The starting design is a 94-residue minibinder that lays two helices across the strands of its target, a bacterial ketosteroid isomerase-related protein. All structures and binding effects described here are computed, and none has been measured.

Target sequence: MGAHGDRVAGMFAAIDTRNWDELSEFFHPEMVYERPRYDPFVGRDRIMRFYREERVIAKGRHTLDGAIVEEERAAAWGRIEAVRNDGEPVTLGFADIYLLEDGAIKVRRSHFFVPAV

Starting design: DEEEEEEEEAREEFRSLVERAAEASRKGEEISDKMILDVLIAFSNLSYVAPRNAKIVAARFGNSEETRELLASNPELKRGFLIIVESALQYQNI

Backbone model:
Amino acid sequence: MGAHGDRVAGMFAAIDTRNWDELSEFFHPEMVYERPRYDPFVGRDRIMRFYREERVIAKGRHTLDGAIVEEERAAAWGRIEAVRNDGEPVTLGFADIYLLEDGAIKVRRSHFFVPAV
Amino acid sequence: DEEEEEEEEAREEFRSLVERAAEASRKGEEISDKMILDVLIAFSNLSYVAPRNAKIVAARFGNSEETRELLASNPELKRGFLIIVESALQYQNI
């Protein structure tokens, strides 16, 4: 797994440990994050507000089942084991598509097996 | 009509990429990471542009003998593909 694959894995580690300052360093300033249940998040500042204040997961762990990296494009998929802010446990599959620019994630598009997060 | 053109373009791109991957597999060639990624990205695009039909389109292409062989020999592709299909079904708002 090349440098971009390490970057994707590092992003999930920052999310799981809730290291928000570290997480923001993975994102391009103009990043767009598309995911179910929300309008697209446009811009790193908007995305960081989602993680700090709006995300429904109190604690979680991403397990990567696979990843493919080719130049500035990547896909990663696996599962999330999490506890929501209301205390309910959830486990679900995810698949993400990424576009990177200058070593930062510029586009992330997520797919989830169920609408739980 | 712009939405119909977007859907048709996304469908055709996905079809073309799957056909290329299936042809390579039929010839006994190893399917490259680039080709796998091309297919996954194309399907992700299709599922966002035309979520109501993404599962049906995937089933039609995924159930051809060549595509089934492609997915069987590339479990990473199969797993990613299935998650995207189920996501399109669960979050569809059409």
């Amino acid at each position: 797994m090349g440098a971009h694959g390490d970057r994707v894995a590092g992003m999930f580690a920052a999310i799981d440990t809730r290291n928000w300052d570290e997480l923001s360093e993975f994102f391009h300033p103009e990043m767009v994050y598309e995911r179910p249940r929300y309008d697209p998040f446009v811009g790193r500042d908007r995305i960081m507000r989602f993680y700090r204040e709006e995300r429904v997961i109190a604690k979680g762990r991403h397990t990567l089942d696979g990843a493919i990296v080719e130049e500035e494009r990547a896909a990663a998929w696996g599962r999330i084991e999490a506890v929501r802010n209301d205390g309910e446990p959830v486990t679900l599959g995810f698949a993400d598509i990424y576009l990177l620019e200058d070593g930062a994630i510029k586009v992330r598009r997520s797919h989830f097996f169920v609408p739980a997060v | 009509d712009e939405e119909e053109e977007e859907e048709e373009e996304a469908r055709e791109e996905f079809r073309s990429l799957v056909e290329r991957a299936a042809e390579a597999s039929r010839k006994g060639e190893e399917i490259s990471d680039k080709m796998i990624l091309d297919v996954l990205i194309a399907f992700s695009n299709l599922s966002y542009v035309a979520p109501r039909n993404a599962k049906i389109v995937a089933a039609r292409f995924g159930n051809s003998e060549e595509t089934r062989e492609l997915l069987a020999s590339n479990p990473e592709l199969k797993r990613g593909f299935l998650i995207i299909v189920e996501s399109a079904l669960q979050y569809q708002n059409i």

The binder's helix 2 runs over the target's I68, R73 and I97 toward R109 and H111. Helix 5 stretches from the target's W77 to F113, and the loop after it reaches the target's P36 and P115. Each step makes two swaps in the running best, which at first is this design.

## Step 1: I41E and E86G

What do I41E and E86G do to the interaction? Nothing notable is predicted, so the running best stays.

In helix 2, glutamate turns I41's contact with the target's R73 into a salt bridge and still touches the target's I97. In helix 5, glycine gives up most of E86's contact with the target's F113. A gain and a loss may be cancelling.

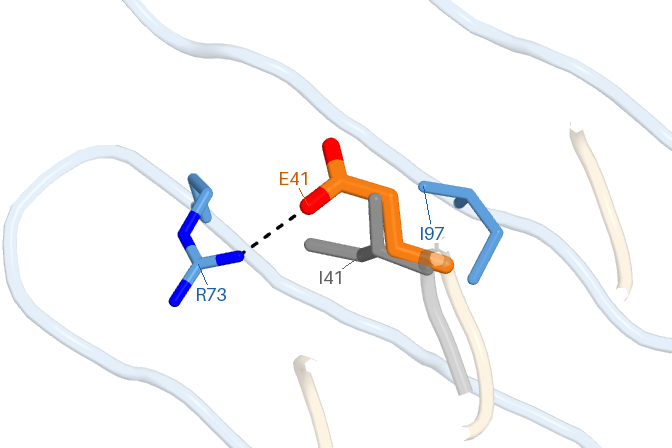
I41E beside the target's R73 and I97, with the old side chain gray, the new one orange and target residues blue. These views use one predicted model apiece and draw its polar contacts as dashes; the text counts only contacts that most of the models share.

## Step 2: L40I and A54H

Is the binder worse after L40I and A54H? No, it should bind about the same, and neither swap is kept.

L40, in helix 2, only grazes the target, while isoleucine settles against the target's A75 and keeps the spot hydrophobic. Position 54, in helix 3, makes no lasting contact with either side chain.

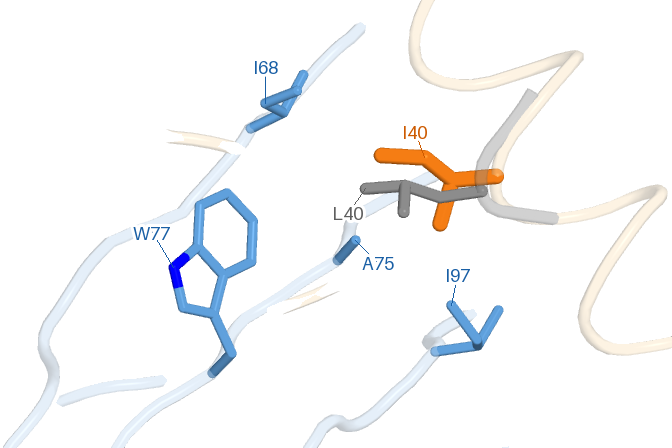
L40I with the target's I68, A75, W77 and I97.

## Step 3: Y48I and E86G

Do Y48I and E86G make a better binder? No, it is predicted to be no different, and the running best stands.

Y48, in helix 2, touches the target's E34, R109 and H111 and hydrogen-bonds to the backbone of S110. Isoleucine retains only R109, and glycine again nearly lets go of the target's F113. The contacts do not explain why these losses cost so little.

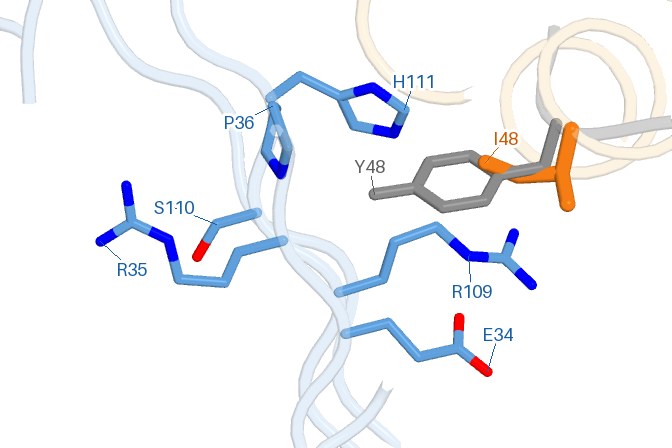
Y48I among the target's E34, R109, S110 and H111.

## Step 4: R79Y and Y91H

Could R79Y and Y91H weaken the interaction? Probably not; it is expected to stay similar, and both are set aside.

Tyrosine at 79, in helix 5, keeps arginine's contact with the target's W77 and adds D65. In the final loop, Y91 touches the target's P36, F112, V114 and P115, but the smaller histidine holds only P115 and loses a hydrogen bond to the V114 backbone.

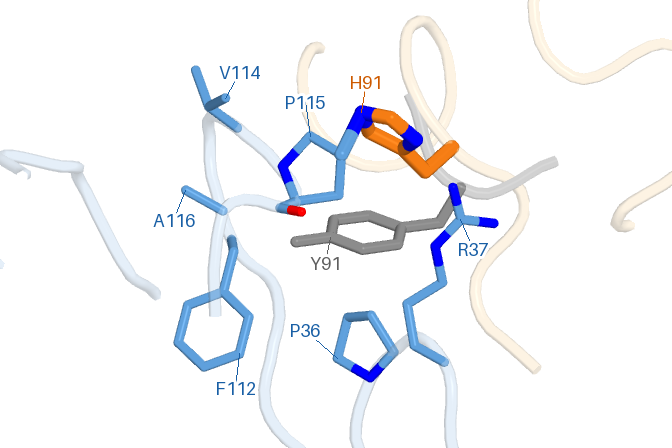
Y91H near the target's P36, F112, V114 and P115.

## Step 5: L37F and S44A

Are L37F and S44A beneficial, detrimental or neutral? They are predicted to be strongly detrimental and are dropped.

L37, in helix 2, nestles among the target's I68, E70, R73, A74 and A75, while S44, further along, hydrogen-bonds to the target's H111. The variant has no reliable placement on the target. A ring may crowd the first site, and alanine cannot make that hydrogen bond, but the effects cannot be separated.

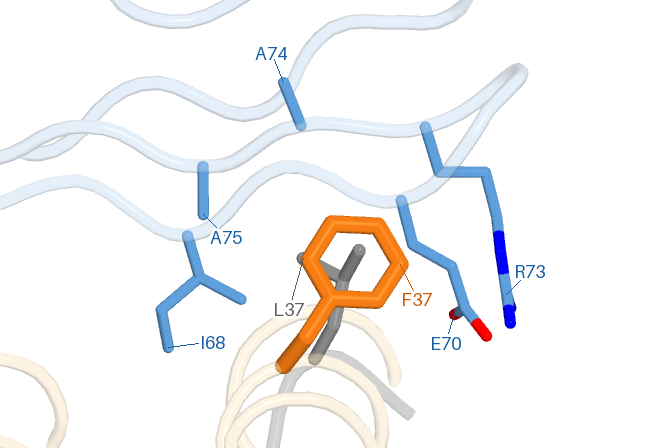
L37F with the target's I68, E70, R73, A74 and A75.

## Step 6: Y48F and E76D

What happens to the interaction with Y48F and E76D? It is predicted to hold, leaving the running best in place.

Phenylalanine loses the hydrogen bond to the target's S110, but its ring stays on R109 and H111 and reaches R35 and P36. The hydroxyl therefore seems dispensable. In helix 5, aspartate keeps both E76's charge and its contact with the target's W77.

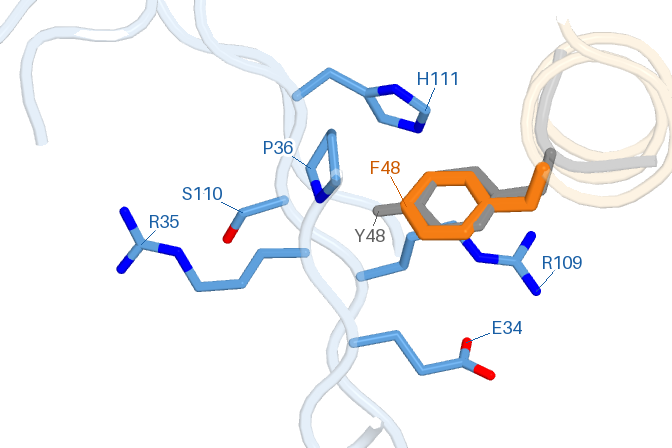
Y48F beside the target's R35, P36, R109, S110 and H111.

## Step 7: L37S and E76Y

Do L37S and E76Y leave a worse binder? Yes, predicted binding is far worse, and neither is kept.

No dependable bound arrangement emerges. Serine is small and polar, so it probably leaves leucine's hydrophobic seat by the target's I68 and A75 unfilled. Tyrosine puts a bulky ring where an acid met the target's W77, and could share the blame.

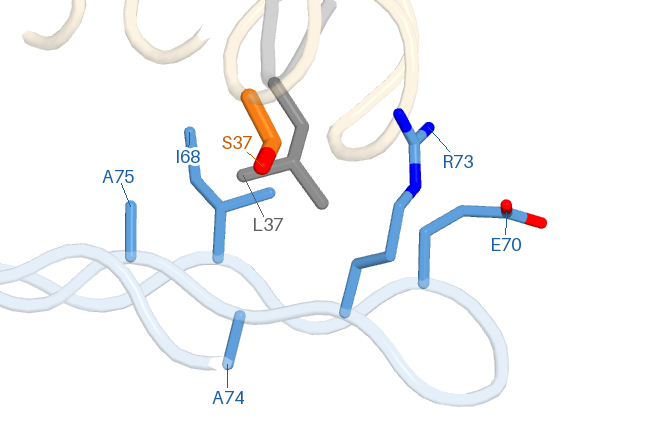
L37S, laid onto the earlier design's pose, with the target's I68, R73 and A75.

## Step 8: D38I and E76S

Is the binder improved by D38I and E76S? No, it is predicted to be much worse, so the running best stays.

D38, in helix 2, forms a salt bridge with the target's R73, which isoleucine cannot do. Serine removes the charge and reach of E76 beside the target's W77. Losing both acids may be too much, though the variant's position is too uncertain to tell.

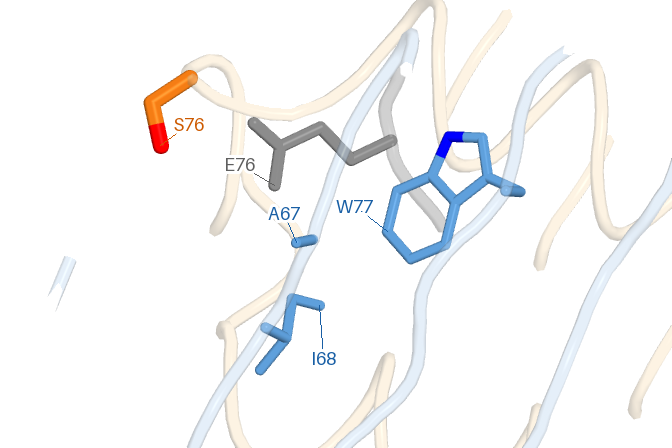
E76S, laid onto the earlier design's pose, near the target's A67, I68 and W77.

## Step 9: D38Y and S44K

Could D38Y and S44K weaken the interaction? Yes, they likely weaken it greatly, and both are discarded.

Again the binder finds no convincing position. Tyrosine removes a negative charge facing the target's R73, and lysine replaces a small partner of the target's H111 with a long, positive chain near R109. Both plausibly suit this arginine-bearing surface poorly.

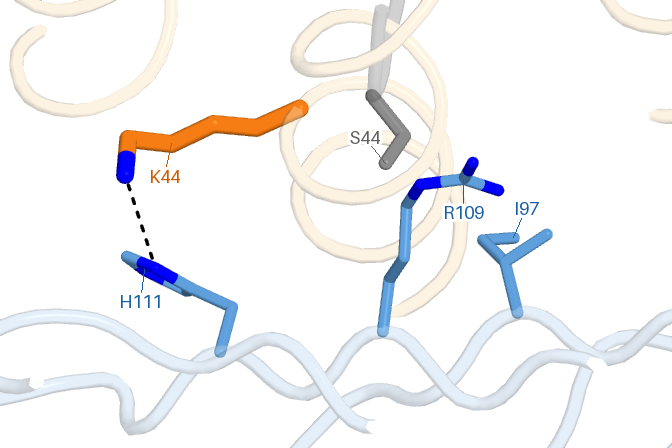
S44K with the target's I97, R109 and H111.

## Step 10: I36L and L37F

Would you call I36L and L37F beneficial, detrimental or neutral? The prediction is detrimental, and they are not carried forward.

In helix 2, leucine at 36 loses isoleucine's contact with the target's I68. Phenylalanine keeps much of L37's site but loses the target's E70, and the binder's I41 slips off the target's R73. The ring seems to fit imperfectly, though I36L may also contribute.

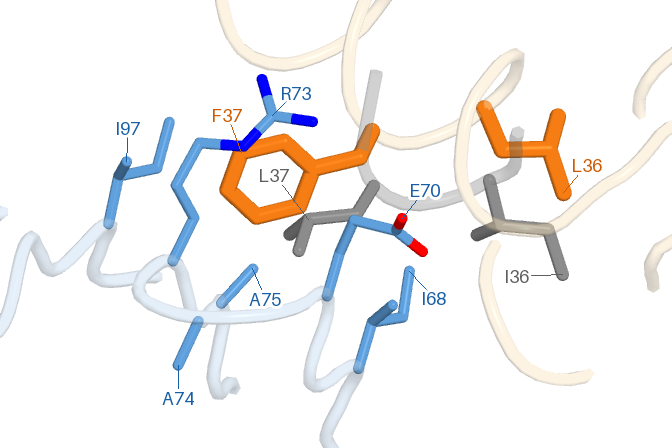
L37F and I36L with the target's I68, E70, R73, A74 and A75.

## Step 11: K34N and L37V

How do K34N and L37V affect the interaction? They are predicted to loosen it, so the running best stands.

In helix 2, asparagine replaces K34's like-charge encounter with the target's R73 by a hydrogen bond, which looks helpful. But the shorter valine no longer reaches the target's E70, A74 or A75, and the binder's D33 now sits near the target's like-charged E70. An underfilled site at 37 is a plausible cause.

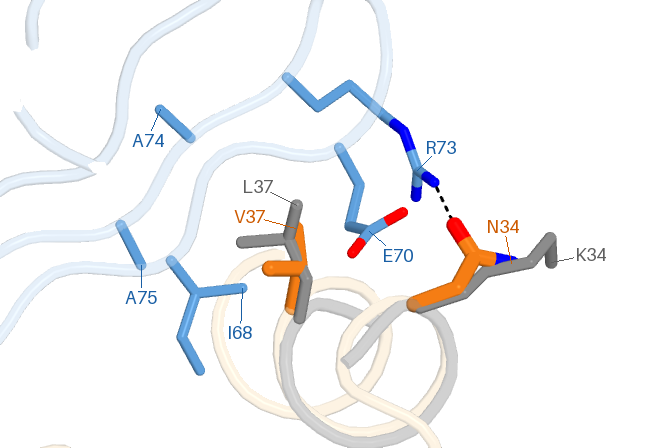
L37V and K34N with the target's I68, E70, R73, A74 and A75.

## Step 12: L40E and I84R

Is the binder worse with L40E and I84R? Yes, it is expected to bind far worse, and both are dropped.

L40 lies near the target's I68, A75, W77 and I97, and I84, in helix 5, rests against the target's H111. The variant cannot be placed with confidence. Burying charge against this largely nonpolar surface is probably costly, whichever swap matters more.

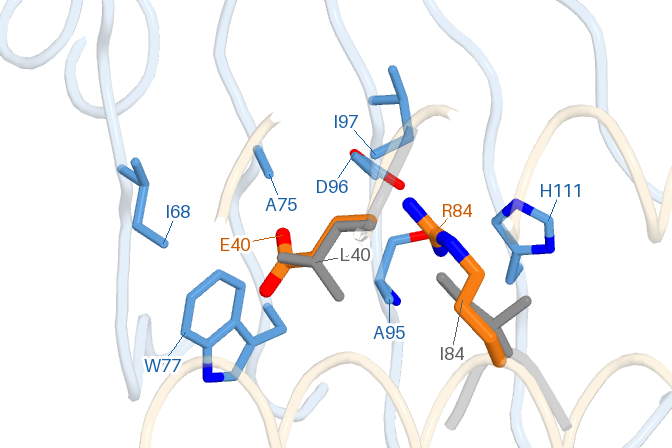
L40E and I84R, laid onto the earlier design's pose, with the target's A75, W77, A95, I97 and H111.

## Step 13: L40A and I41F

Do L40A and I41F make a better binder? No, predicted binding is about the same, and neither is kept.

Alanine only brushes the target's I97, yet seems tolerated. Phenylalanine keeps I41's contacts with the target's R73 and I97 and extends to Y98 and L99. Lost hydrogen bonds from the binder's N45 and S87 may offset that wider reach.

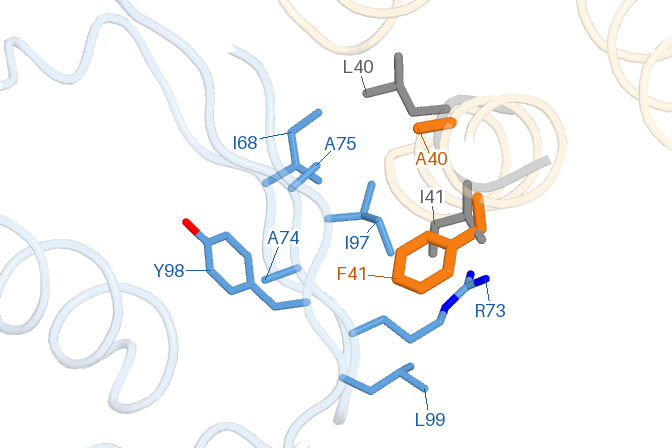
I41F and L40A with the target's R73, I97, Y98 and L99.

## Step 14: E86Q and Q90L

Might E86Q and Q90L weaken the interaction? That is unlikely; it should stay similar, and the running best remains.

Both sit in helix 5. Glutamine meets the target's F113 as glutamate did, and leucine takes over Q90's contact with the target's P115. Neither contact appears to need charge or polarity.

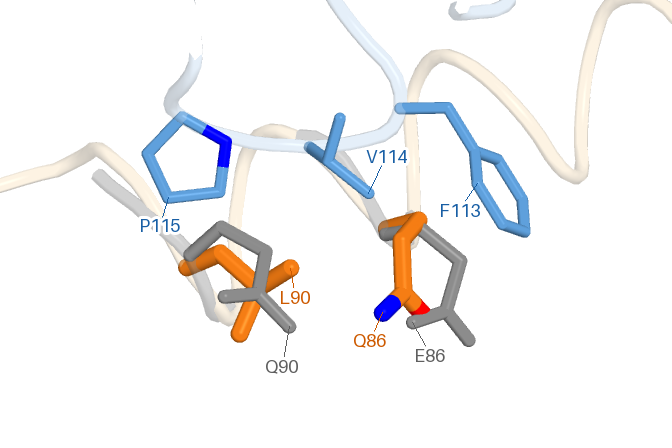
Q90L and E86Q beside the target's F113, V114 and P115.

## Step 15: I41E and E76D

Are I41E and E76D beneficial, detrimental or neutral? They are predicted to be beneficial, and both enter the running best.

Glutamate again forms a salt bridge with the target's R73 while touching I97, and aspartate stays against the target's W77. The added charge pairing is an appealing explanation. However, each swap appeared earlier in a neutral pair, so neither can take the credit alone.

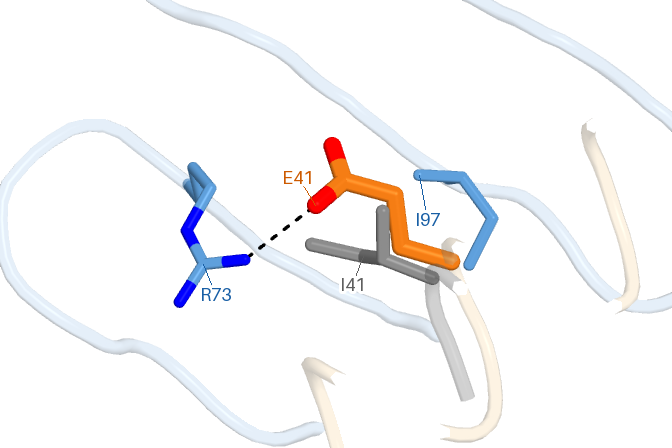
I41E with the target's R73 and I97.

## Step 16: G80V and I94R

What do G80V and I94R do to the interaction? They are predicted to tighten it greatly, and both join the running best.

G80, in helix 5, only skims the target's A95, whereas valine lies against the target's W77. The binder's I83 now meets W77 too, and its Q90 gains a hydrogen bond to the backbone of the target's V114. At the binder's last position, arginine grazes the target's R37, as isoleucine did. Filling space beside W77 seems the likelier cause, although neither swap is tested alone.

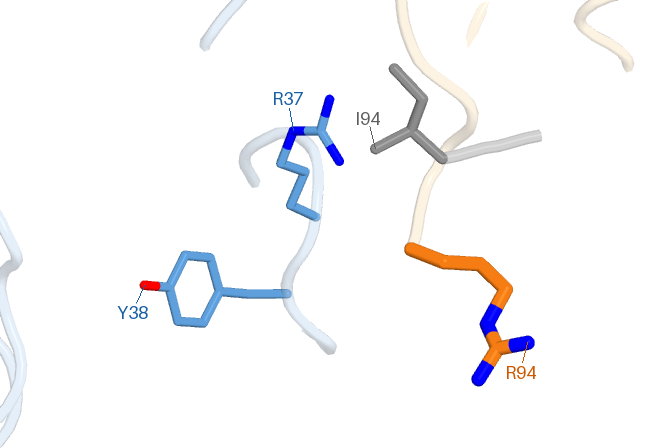
I94R near the target's R37 and Y38, with the old binder laid onto the new pose.

## Step 17: D33P and S47Q

Do D33P and S47Q give a worse binder than the new running best? Yes, predicted binding is worse, and both are left behind.

In helix 2, proline trades D33's contact with the target's I68 for one with E70, and glutamine loses S47's faint touch on the target's H111. The binder's I83 also leaves the target's W77 and F113, hinting that the whole binder sits a little differently.

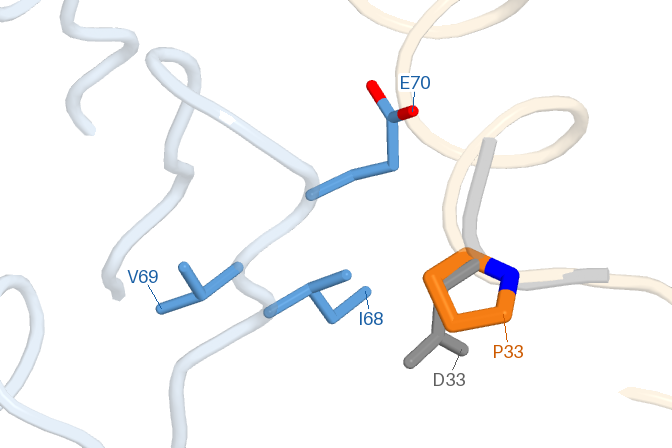
D33P beside the target's I68, V69 and E70.

## Step 18: D76E and V80L

Do D76E and V80L improve the binder? No, it is predicted to be far worse, so D76 and V80 stay.

Both side chains grow by a carbon. Leucine still meets the target's W77, but glutamate now hardly does, and the binder's distant Y48 loses its hold on the target's R35, S110 and H111. Since E76 touched W77 when position 80 was glycine, the two larger residues may be crowding this spot.

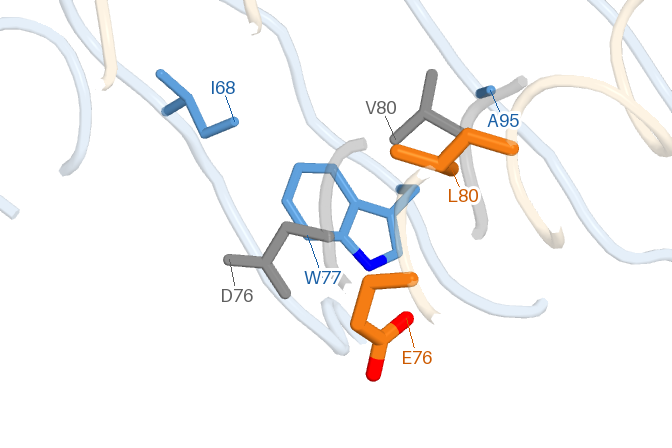
V80L and D76E with the target's I68, W77 and A95.

## Step 19: D38E and R79Y

Could D38E and R79Y weaken the interaction? Probably not; it is expected to stay similar, and the running best is unchanged.

Glutamate keeps D38's charge but loses its salt bridge to the target's R73, perhaps affordably now that the binder also has E41. Tyrosine leaves the target's W77 and only skims G93, so R79's contact seems dispensable.

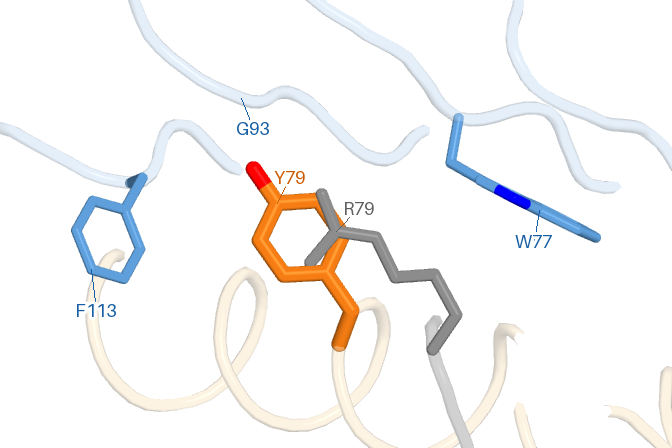
R79Y with the target's W77, G93 and F113.

## What this target wants

The best design overall comes from step 16. It carries I41E, E76D, G80V and I94R, and is predicted to bind far better than the starting design.

Final design: DEEEEEEEEAREEFRSLVERAAEASRKGEEISDKMILDVLEAFSNLSYVAPRNAKIVAARFGNSEETRELLASNPDLKRVFLIIVESALQYQNR

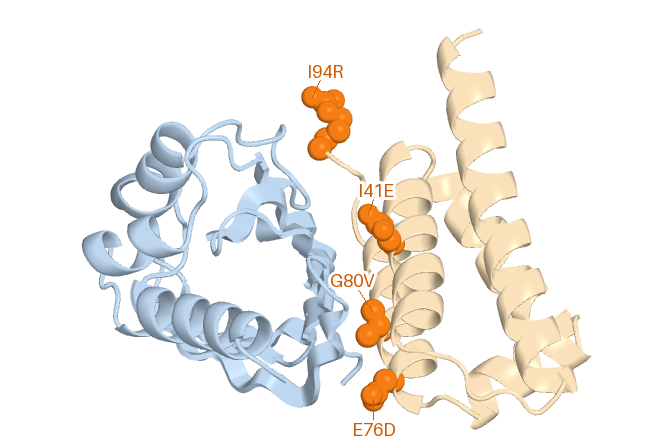
The final complex, with the target pale blue, the binder pale orange and the side chains that differ from the start as orange spheres.

Because swaps came in pairs, advice on single positions is an inference. On helix 2, the predictions favor leucine at 37, seated between the target's I68 and A75; every pair that changes it fares worse. They favor acids at 38 and 41 facing the target's R73, a nonpolar residue at 40, and a small serine at 44 beside the target's H111.

On helix 5, they favor compact side chains against the target's W77, with aspartate at 76 and valine at 80. The binder's I83 and I84 supply hydrophobic contact, while its S87 and Q90 hydrogen-bond to the target's backbone. Binder positions 48, 79, 86, 90 and 91 tolerate the substitutions tried, despite their contacts.

The predictions argue against resizing the binder's L37, removing the acid at 38 or 76, placing lysine at 44, putting charges at 40 and 84 together, or lengthening both 76 and 80.